Substitutions in a minibinder against an actinomycete PDZ domain-containing protein

The target was a PDZ domain-containing protein from unclassified Actinomycetes, possibly just one domain of it.

Target sequence: MGISVDTQFTGTGALISSESTGITPGGPADKAGLRKGDIIISLDGTEIENSDELIVVIRSKNIGDKVKVKFKRNNITREVDVVLAASKK

Starting minibinder: SDAESAGINKFLDVVGALLERRGLDASPSNLVSLLDRNPRALARLLRELERRAGIDVSRLRERFASQFSISADNARAAFAKVFEELKKQ

The predicted pose of the binder on its target:
């Protein structure tokens, strides 16, 4: 998916790390408009309560899947579609 | 079956990814703690893989014990909460 999550975040959801690898340049998340500091709260309708849940749900998806990502930015809930497509096809 | 093996490998890979994210080795105590922290997400993943690939829970537990070089008793303990959560679904 092209993100790194902050494993020390204690709030609800999965915080995209502010470190340099938080968003992989040119990756699926970058192309969809996700940014460092976004808090992911749902994937395809599955609620995400922490970073481990995000990893589990993402790892259950296939490369090439279109995933509806709900997230908070500046405390406003937003949605984007992220295509997990690299060199799959 | 090949499909069952692939499903089991996906579950094992998810556990490995969670260990790696937290900088944890695959000790019995770390594995129990990791699975106990994530019973809902891991049960959901297991249900999905069981449905798609026909995973035998006993074989999954055996492969888990072999993969991480832990005893059958420790593997059973590590899966306790995940299997309890799976029964609720």
């Amino acid at each position: 998916m092209g993100i790194s999550v902050d494993t020390q975040f204690t709030g609800t959801g999965a915080l995209i790390s502010s470190e340099s690898t938080g968003i992989t340049p040119g990756g699926p998340a970058d192309k969809a408009g996700l940014r460092k500091g976004d808090i992911i709260i749902s994937l395809d309708g599955t609620e995400i309560e922490n970073s481990d849940e995000l990893i589990v749900v993402i790892r259950s998806k296939n490369i090439g899947d279109k995933v509806k990502v709900k997230f908070k930015r500046n405390n406003i809930t937003r949605e984007v579609d992220v295509v997990l497509a690299a060199s799959k096809k | 079956s090949d499909a069952e093996s692939a499903g089991i490998n996906k579950f094992l890979d998810v556990v490995g990814a969670l260990l790696e994210r937290r900088g944890l080795d695959a000790s019995p105590s770390n594995l129990v703690s990791l699975l106990d922290r994530n019973p809902r997400a891991l049960a959901r993943l297991l249900r999905e893989l069981e449905r798609r690939a026909g995973i035998d829970v006993s074989r999954l537990r055996e492969r888990f014990a072999s993969q991480f070089s832990i005893s059958a008793d420790n593997a059973r303990a590590a899966f306790a909460k995940v299997f309890e959560e799976l029964k609720k679904q």

All structures and outcomes described here came from computational prediction, and none was measured in an experiment.

1. Engineered into the starting design, K10Q, V14A, L45F and Q67R tightened predicted binding. In the binder's first helix, Lys10 had hydrogen bonded to the backbone of target Arg59, and Gln10 kept that bond while also reaching the backbone of Lys61. Ala14 still touched target Arg59 but gave up valine's contact with Val56. In the second helix, Phe45 covered target Val56 and Ser60 as leucine had, and extended to Arg59. Position 67, in the third helix, stayed off the interface. A small residue at 14 may have complemented the larger ring at 45, but no single substitution could be credited. This mutant became the template, the design on which further substitutions were made.

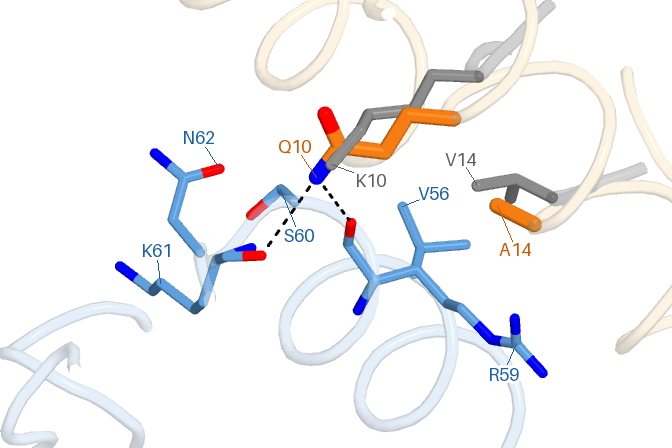
K10Q and V14A near target Val56, Arg59, Ser60 and Lys61, with old side chains in gray, new ones in orange and target residues in blue. The close-ups each come from a single predicted structure, whose polar contacts are dashed; the text counts only contacts that most of the models share.

2. With Q10G, D13N and F45N applied to the template, predicted binding was greatly reduced. The mutant could not be placed reliably on the target, so there were no new contacts to read. Glycine removed the side chain that had bonded to the backbone of target Arg59 and Lys61, and it also tends to destabilize helices. Asn45 put a small polar group where a ring had covered target Val56. Either seemed a likelier cause than the change at binder Asp13, which had only grazed Arg59.

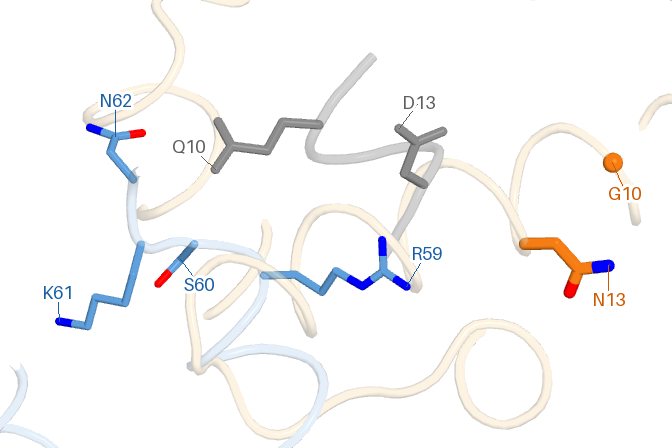
Q10G and D13N, with the mutant laid onto the template's pose, near target Arg59, Ser60 and Lys61.

3. For Q10L, R22N, R37D and E48K, predicted binding deteriorated sharply relative to the template. No dependable binding mode emerged. Leucine's side chain could not make the hydrogen bonds of binder Gln10, and Asn22 could not replace the salt bridge from Arg22 to target Asp52. R37D also put a negative charge near that same aspartate, while binder Glu48 had made no lasting contact. Lost polar bonds and charge repulsion were both plausible causes.

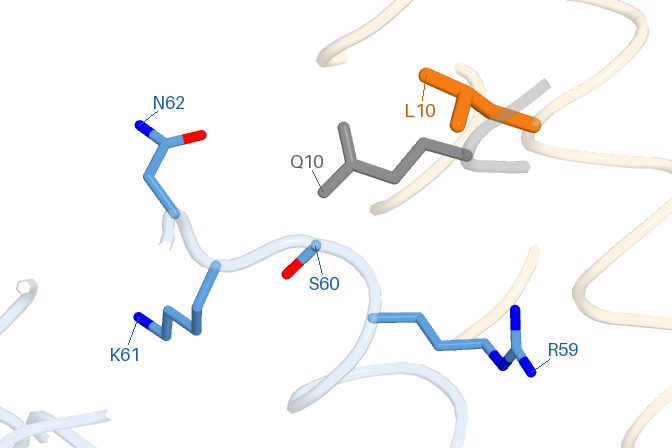
Q10L beside target Arg59, Ser60, Lys61 and Asn62.

4. Following D13N, A14V and A17S, the complex showed impaired binding in the prediction. Binder Val14 regained its contact with target Val56, while Asn13 drifted clear of Arg59 and Ser17 only brushed it. Elsewhere, the binder lost the bond from Gln10 to the target's Lys61 backbone, the contact from Leu18 to Val56 and the salt bridge from Arg40 to Glu53. The branched valine may have nudged the first helix out of position, although it was not tested alone.

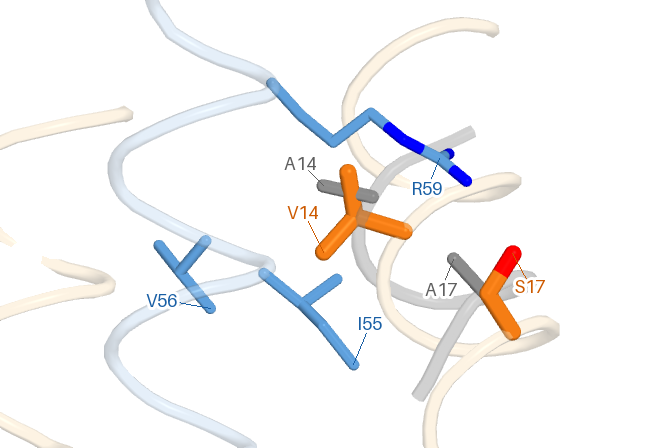
A14V and A17S facing target Ile55, Val56 and Arg59.

5. Following R21L, the complex with the target was predicted to be more stable. In the binder's first helix, Arg21 had lain against target Val5, Thr7 and Ile55. Leucine kept Val5 and Thr7 and exchanged Ile55 for Ser51. The inference was that this fairly nonpolar patch suited a compact hydrocarbon side chain better than a long charged one. The gain came even though binder Arg40 lost its salt bridges to target Glu49 and Glu53, suggesting that those were dispensable. Leu21 was carried forward.

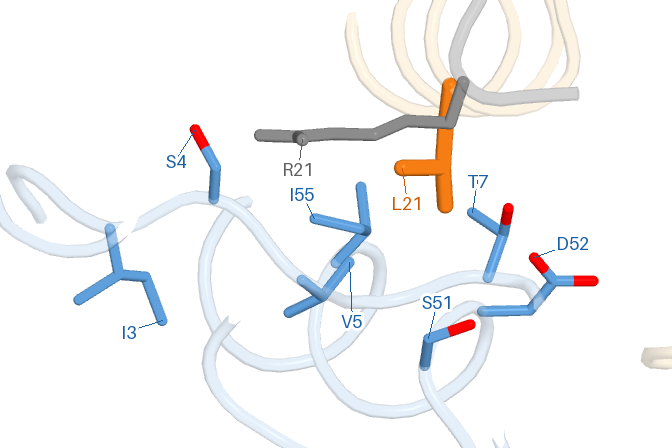
R21L among target Val5, Thr7, Ser51 and Ile55.

6. Introduced into the template, A41L, L42H, F45M and E48A were predicted to loosen binding severely. The model found no convincing way to dock this mutant. Binder Ala41, Leu42 and Phe45 had all met target Val56, so this set rebuilt much of its nonpolar cover at once. Leu41 may have crowded the site, His42 brought polarity, and Met45 replaced a flat ring with a flexible chain. Their separate effects could not be told apart.

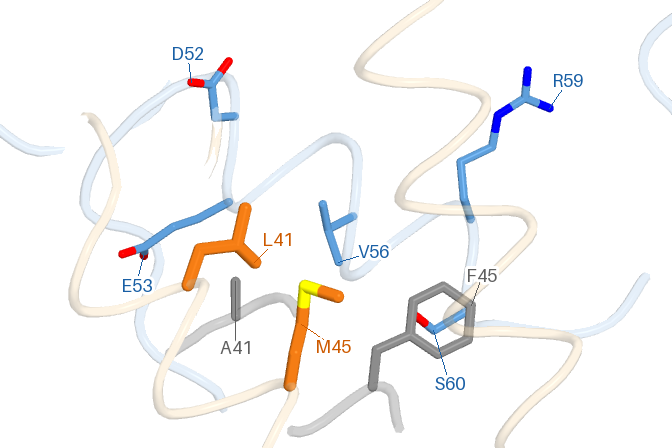
A41L and F45M around target Glu53, Val56, Arg59 and Ser60.

7. With A14V, L21A and A53S applied, binding was predicted to be reduced. Binder Ala21 only skimmed target Thr7 and Ile55, giving up leucine's fuller contact with Val5, Thr7 and Ser51. Binder position 53 stayed away from the target. Val14 again reached target Val56, and again Gln10 lost its bond to the Lys61 backbone. Binder Phe45 also came off Val56, and Ala41 off Glu53. Both an underfilled patch at 21 and crowding at 14 fitted the result.

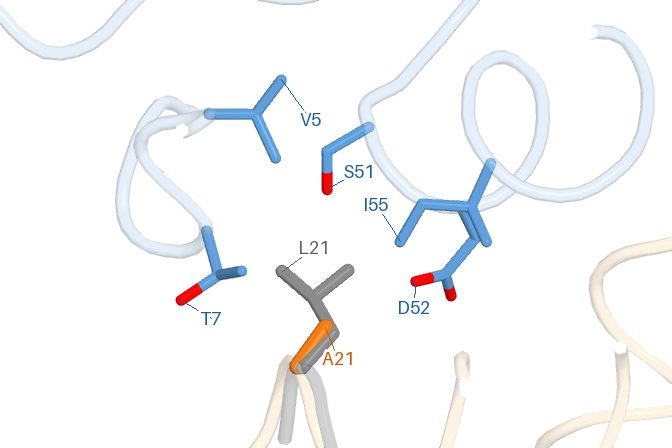
L21A opposite target Val5, Thr7, Ser51 and Ile55.

8. For R22H, predicted binding improved relative to the template. At the end of the binder's first helix, the salt bridge from Arg22 to target Asp52 became a hydrogen bond from histidine, and binder Ala41 lost its contact with Glu53. A shorter, less flexible side chain may have satisfied the aspartate at a lower cost in mobility, though the contacts alone did not explain the gain. His22 joined the template.

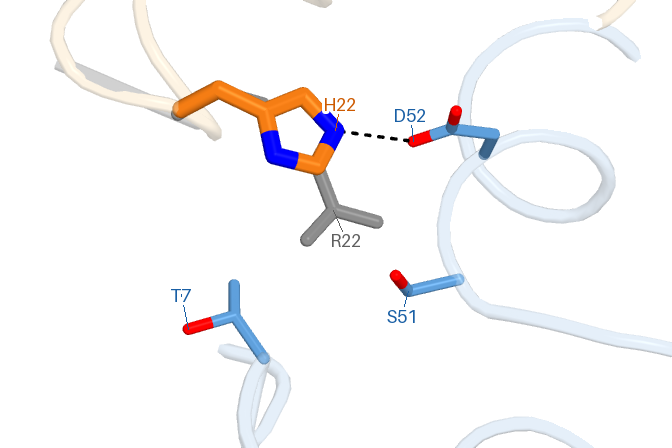
R22H beside target Thr7, Ser51 and Asp52.

9. Following Q10S, D13E, N38D and R44K, the complex showed heavily impaired binding in the model. Its geometry was too uncertain to interpret. In the template, binder Gln10 now bonded to the backbone of target Arg59, Ser60 and Lys61, a span probably beyond serine's reach. Binder Asn38 had hydrogen bonded to target Asp52, so an aspartate there would be expected to repel its former partner. D13E and R44K, by target Arg59 and Thr46 respectively, conserved charge and looked milder.

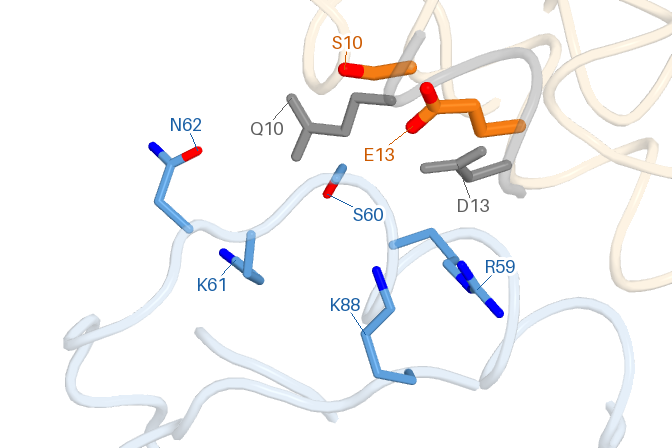
Q10S and D13E near target Arg59, Ser60, Lys61 and Lys88.

10. Following R52L, the complex was predicted to be less stable. Binder Arg52, in the second helix, had hydrogen bonded to the backbone of target Ser60, whereas leucine made no lasting contact. Added contacts from binder His22 to target Asp52 and from Ala41 to Glu53 did not compensate. Ser60 lies at the end of a target helix, where backbone carbonyls are often exposed, so a long hydrogen bond donor plausibly suited the spot. The template kept Arg52.

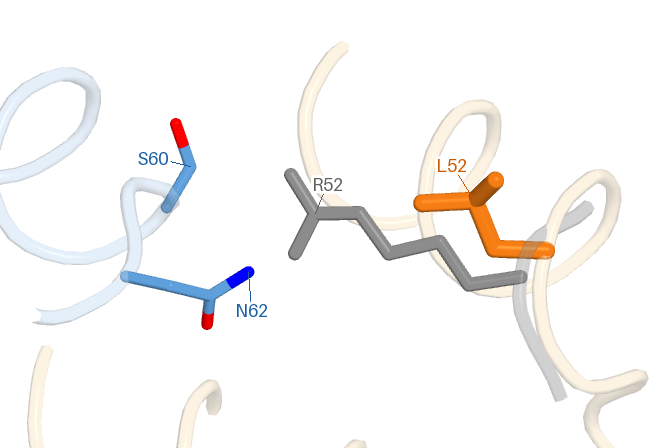
R52L near target Ser60 and Asn62.

11. Built into the template, L18A, L21R, R44I and R52K greatly loosened predicted binding. No trustworthy arrangement of the complex was found. Binder Leu18 had rested against target Asp52, Ile55 and Val56, and alanine would probably have left a gap in the middle of the interface. L21R reversed an earlier gain, while the other substitutions altered the binder's contacts with target Thr46 and the Ser60 backbone. The blame could not be assigned to any one of them.

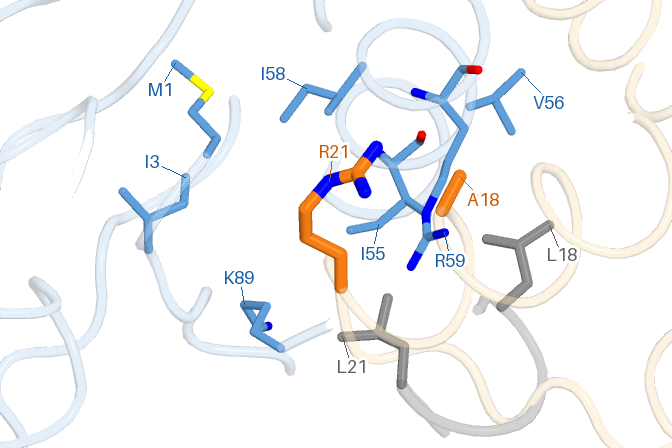
L21R and L18A, with the mutant laid onto the template's pose, near target Ile55, Val56, Ile58 and Arg59.

12. With F45W applied, predicted binding was drastically reduced. Tryptophan touched the same target residues as phenylalanine, namely Val56, Arg59 and Ser60, but the rest of the interface shifted. Binder Leu18 left target Val56, and Leu21 left Ser51. Binder Asn38 exchanged its hydrogen bond to target Asp52 for one to Asn50 and a contact with Glu53, while His22 settled against Asp52. The larger ring probably wedged the binder out of its earlier fit, a reminder that keeping local contacts does not guarantee a tolerated substitution.

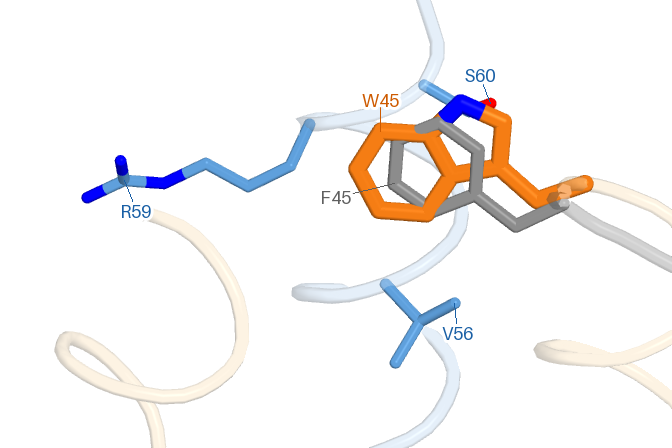
F45W against target Val56, Arg59 and Ser60.

13. For L21H, R44K and F45L, predicted binding deteriorated relative to the template. Binder His21 actually reached more of the target than leucine had, touching Val5, Thr7, Ser51 and Ile55 and hydrogen bonding to Ser51. Leu45 kept phenylalanine's partners, but Lys44 had only a faint contact with target Thr46, and binder Gln10 lost its bond to the Lys61 backbone. Burying a polar ring at 21 or shrinking the side chain at 45 might have cost more than the new contacts returned.

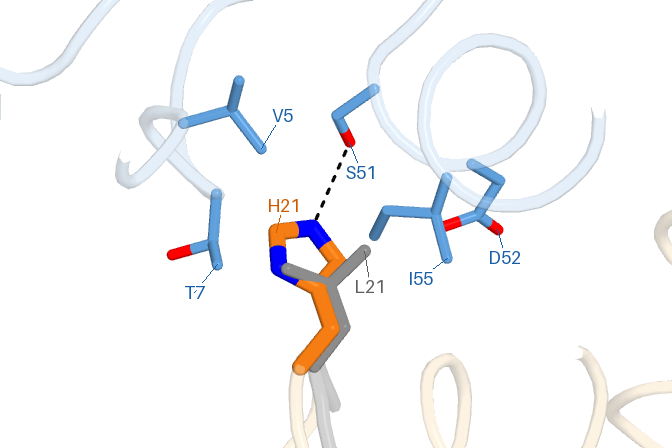
L21H among target Val5, Thr7, Ser51 and Ile55.

14. Following N9L, the complex showed essentially unchanged binding in the prediction. Neither asparagine nor leucine at this position in the binder's first helix engaged the target, so the added hydrophobic surface presumably had nothing to meet. The template kept Asn9.

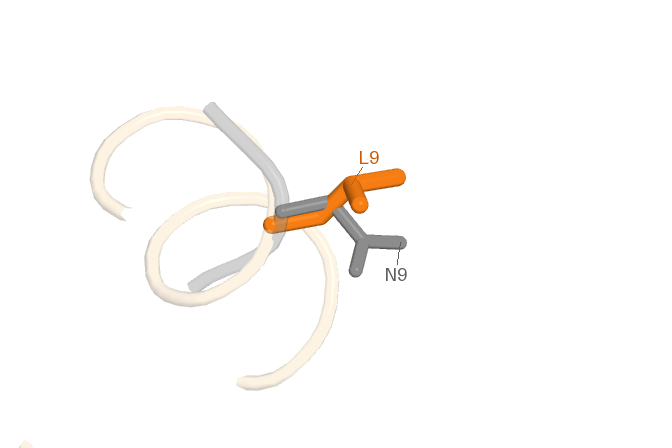
N9L, with no target residue close enough to be drawn.

15. Following L42Q, R44F and R52K, the modelled complex was far less stable. The mutant had no well-defined position on the target. Gln42 put a polar amide where binder Leu42 had covered target Val56, and Phe44 replaced the arginine beside target Thr46 with a rigid ring. Lys52 kept its charge but may have lacked the reach to bond to the target's Ser60 backbone. As in mutant 6, a polar residue at 42 accompanied a large loss, without being isolated as its cause.

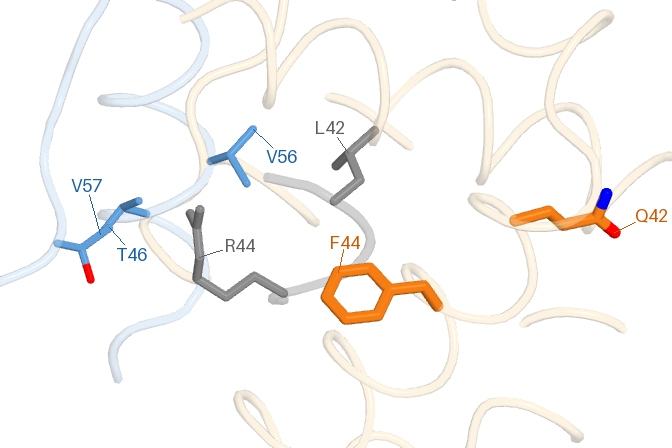
R44F and L42Q, with the mutant laid onto the template's pose, near target Thr46, Val56 and Val57.

16. Engineered into the template, D13N left predicted binding about where it was. Aspartate and asparagine both made only glancing contact with target Arg59, so the binder's negative charge here apparently contributed little. This suggested that the losses in mutants 2 and 4 came from the accompanying substitutions. Asp13 was retained.

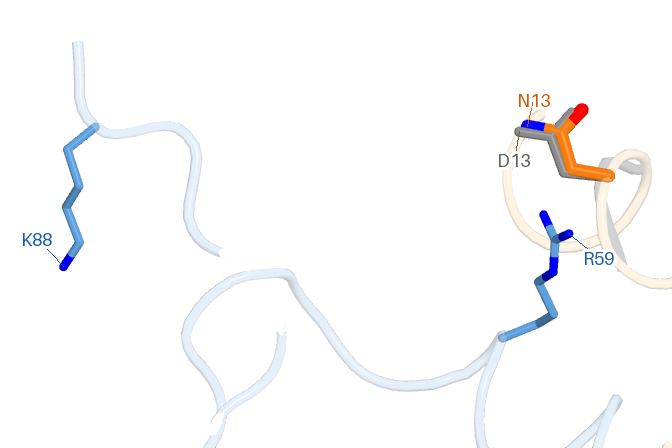
D13N near target Arg59 and Lys88.

17. With A26P, P39A and A53S applied, binding was predicted to be enhanced. None of these binder positions held a contact with the target before or after. Binder His22 gained close contact with target Asp52 and Leu21 lost Ser51, which did not explain the improvement. Proline at 26 may have stiffened the loop between the first two helices, and alanine at 39 may have favored the second helix, but neither was tested alone. All three substitutions were kept.

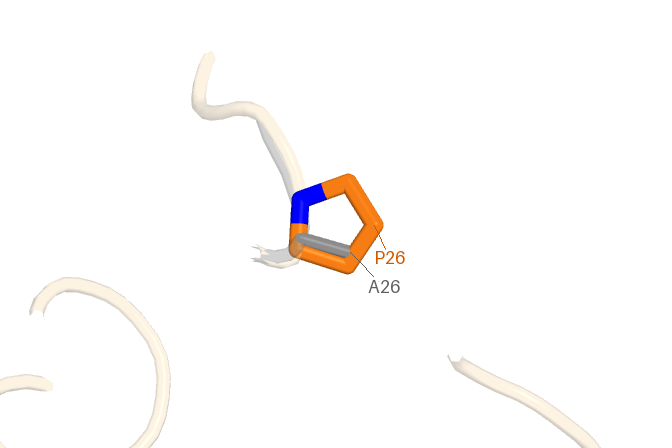
A26P in the binder's loop, with no target residue close enough to be drawn.

Mutant 17 was the best design overall, with a confidently modelled interface and far better predicted binding than the start. It carried K10Q, V14A, R21L, R22H, A26P, P39A, L45F, A53S and Q67R.

Final minibinder: SDAESAGINQFLDAVGALLELHGLDPSPSNLVSLLDRNARALARFLRELERRSGIDVSRLRERFASRFSISADNARAAFAKVFEELKKQ

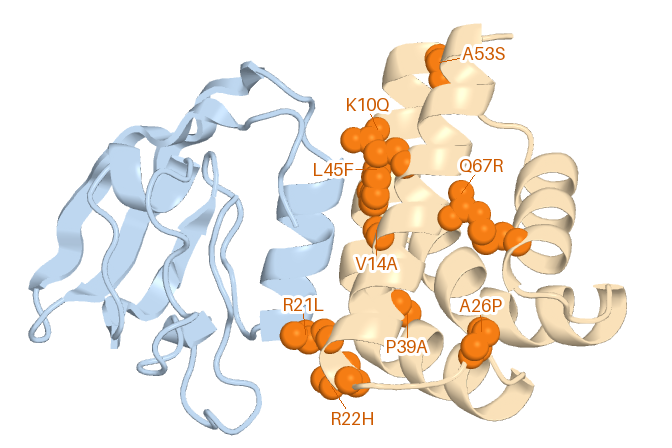
The whole final complex, with the target in pale blue, the binder in pale orange and side chains that differ from the start as orange spheres.

The predictions favored a closely fitted nonpolar cover over target Ile55, Val56 and the stem of Arg59, supplied by binder Leu18, Leu42 and Phe45, with small alanines at 14 and 41. Beside it, leucine at binder position 21 suited target Val5 and Thr7 better than arginine. At one end of this patch, they favored long hydrogen bond donors, binder Gln10 and Arg52, for the target backbone from Arg59 to Lys61. At the other, target Asp52 took hydrogen bonds from binder His22 and Asn38 and a salt bridge from Arg37, while binder Arg44 paired with target Glu53.

The clearest things to avoid, each shown by a single substitution, were tryptophan at binder position 45 and leucine in place of Arg52. Combined mutants also argued, less directly, against acidic residues facing target Asp52, polar residues at binder positions 42 and 45, valine at 14, alanine at 18 or 21, and short or nonpolar replacements for Gln10.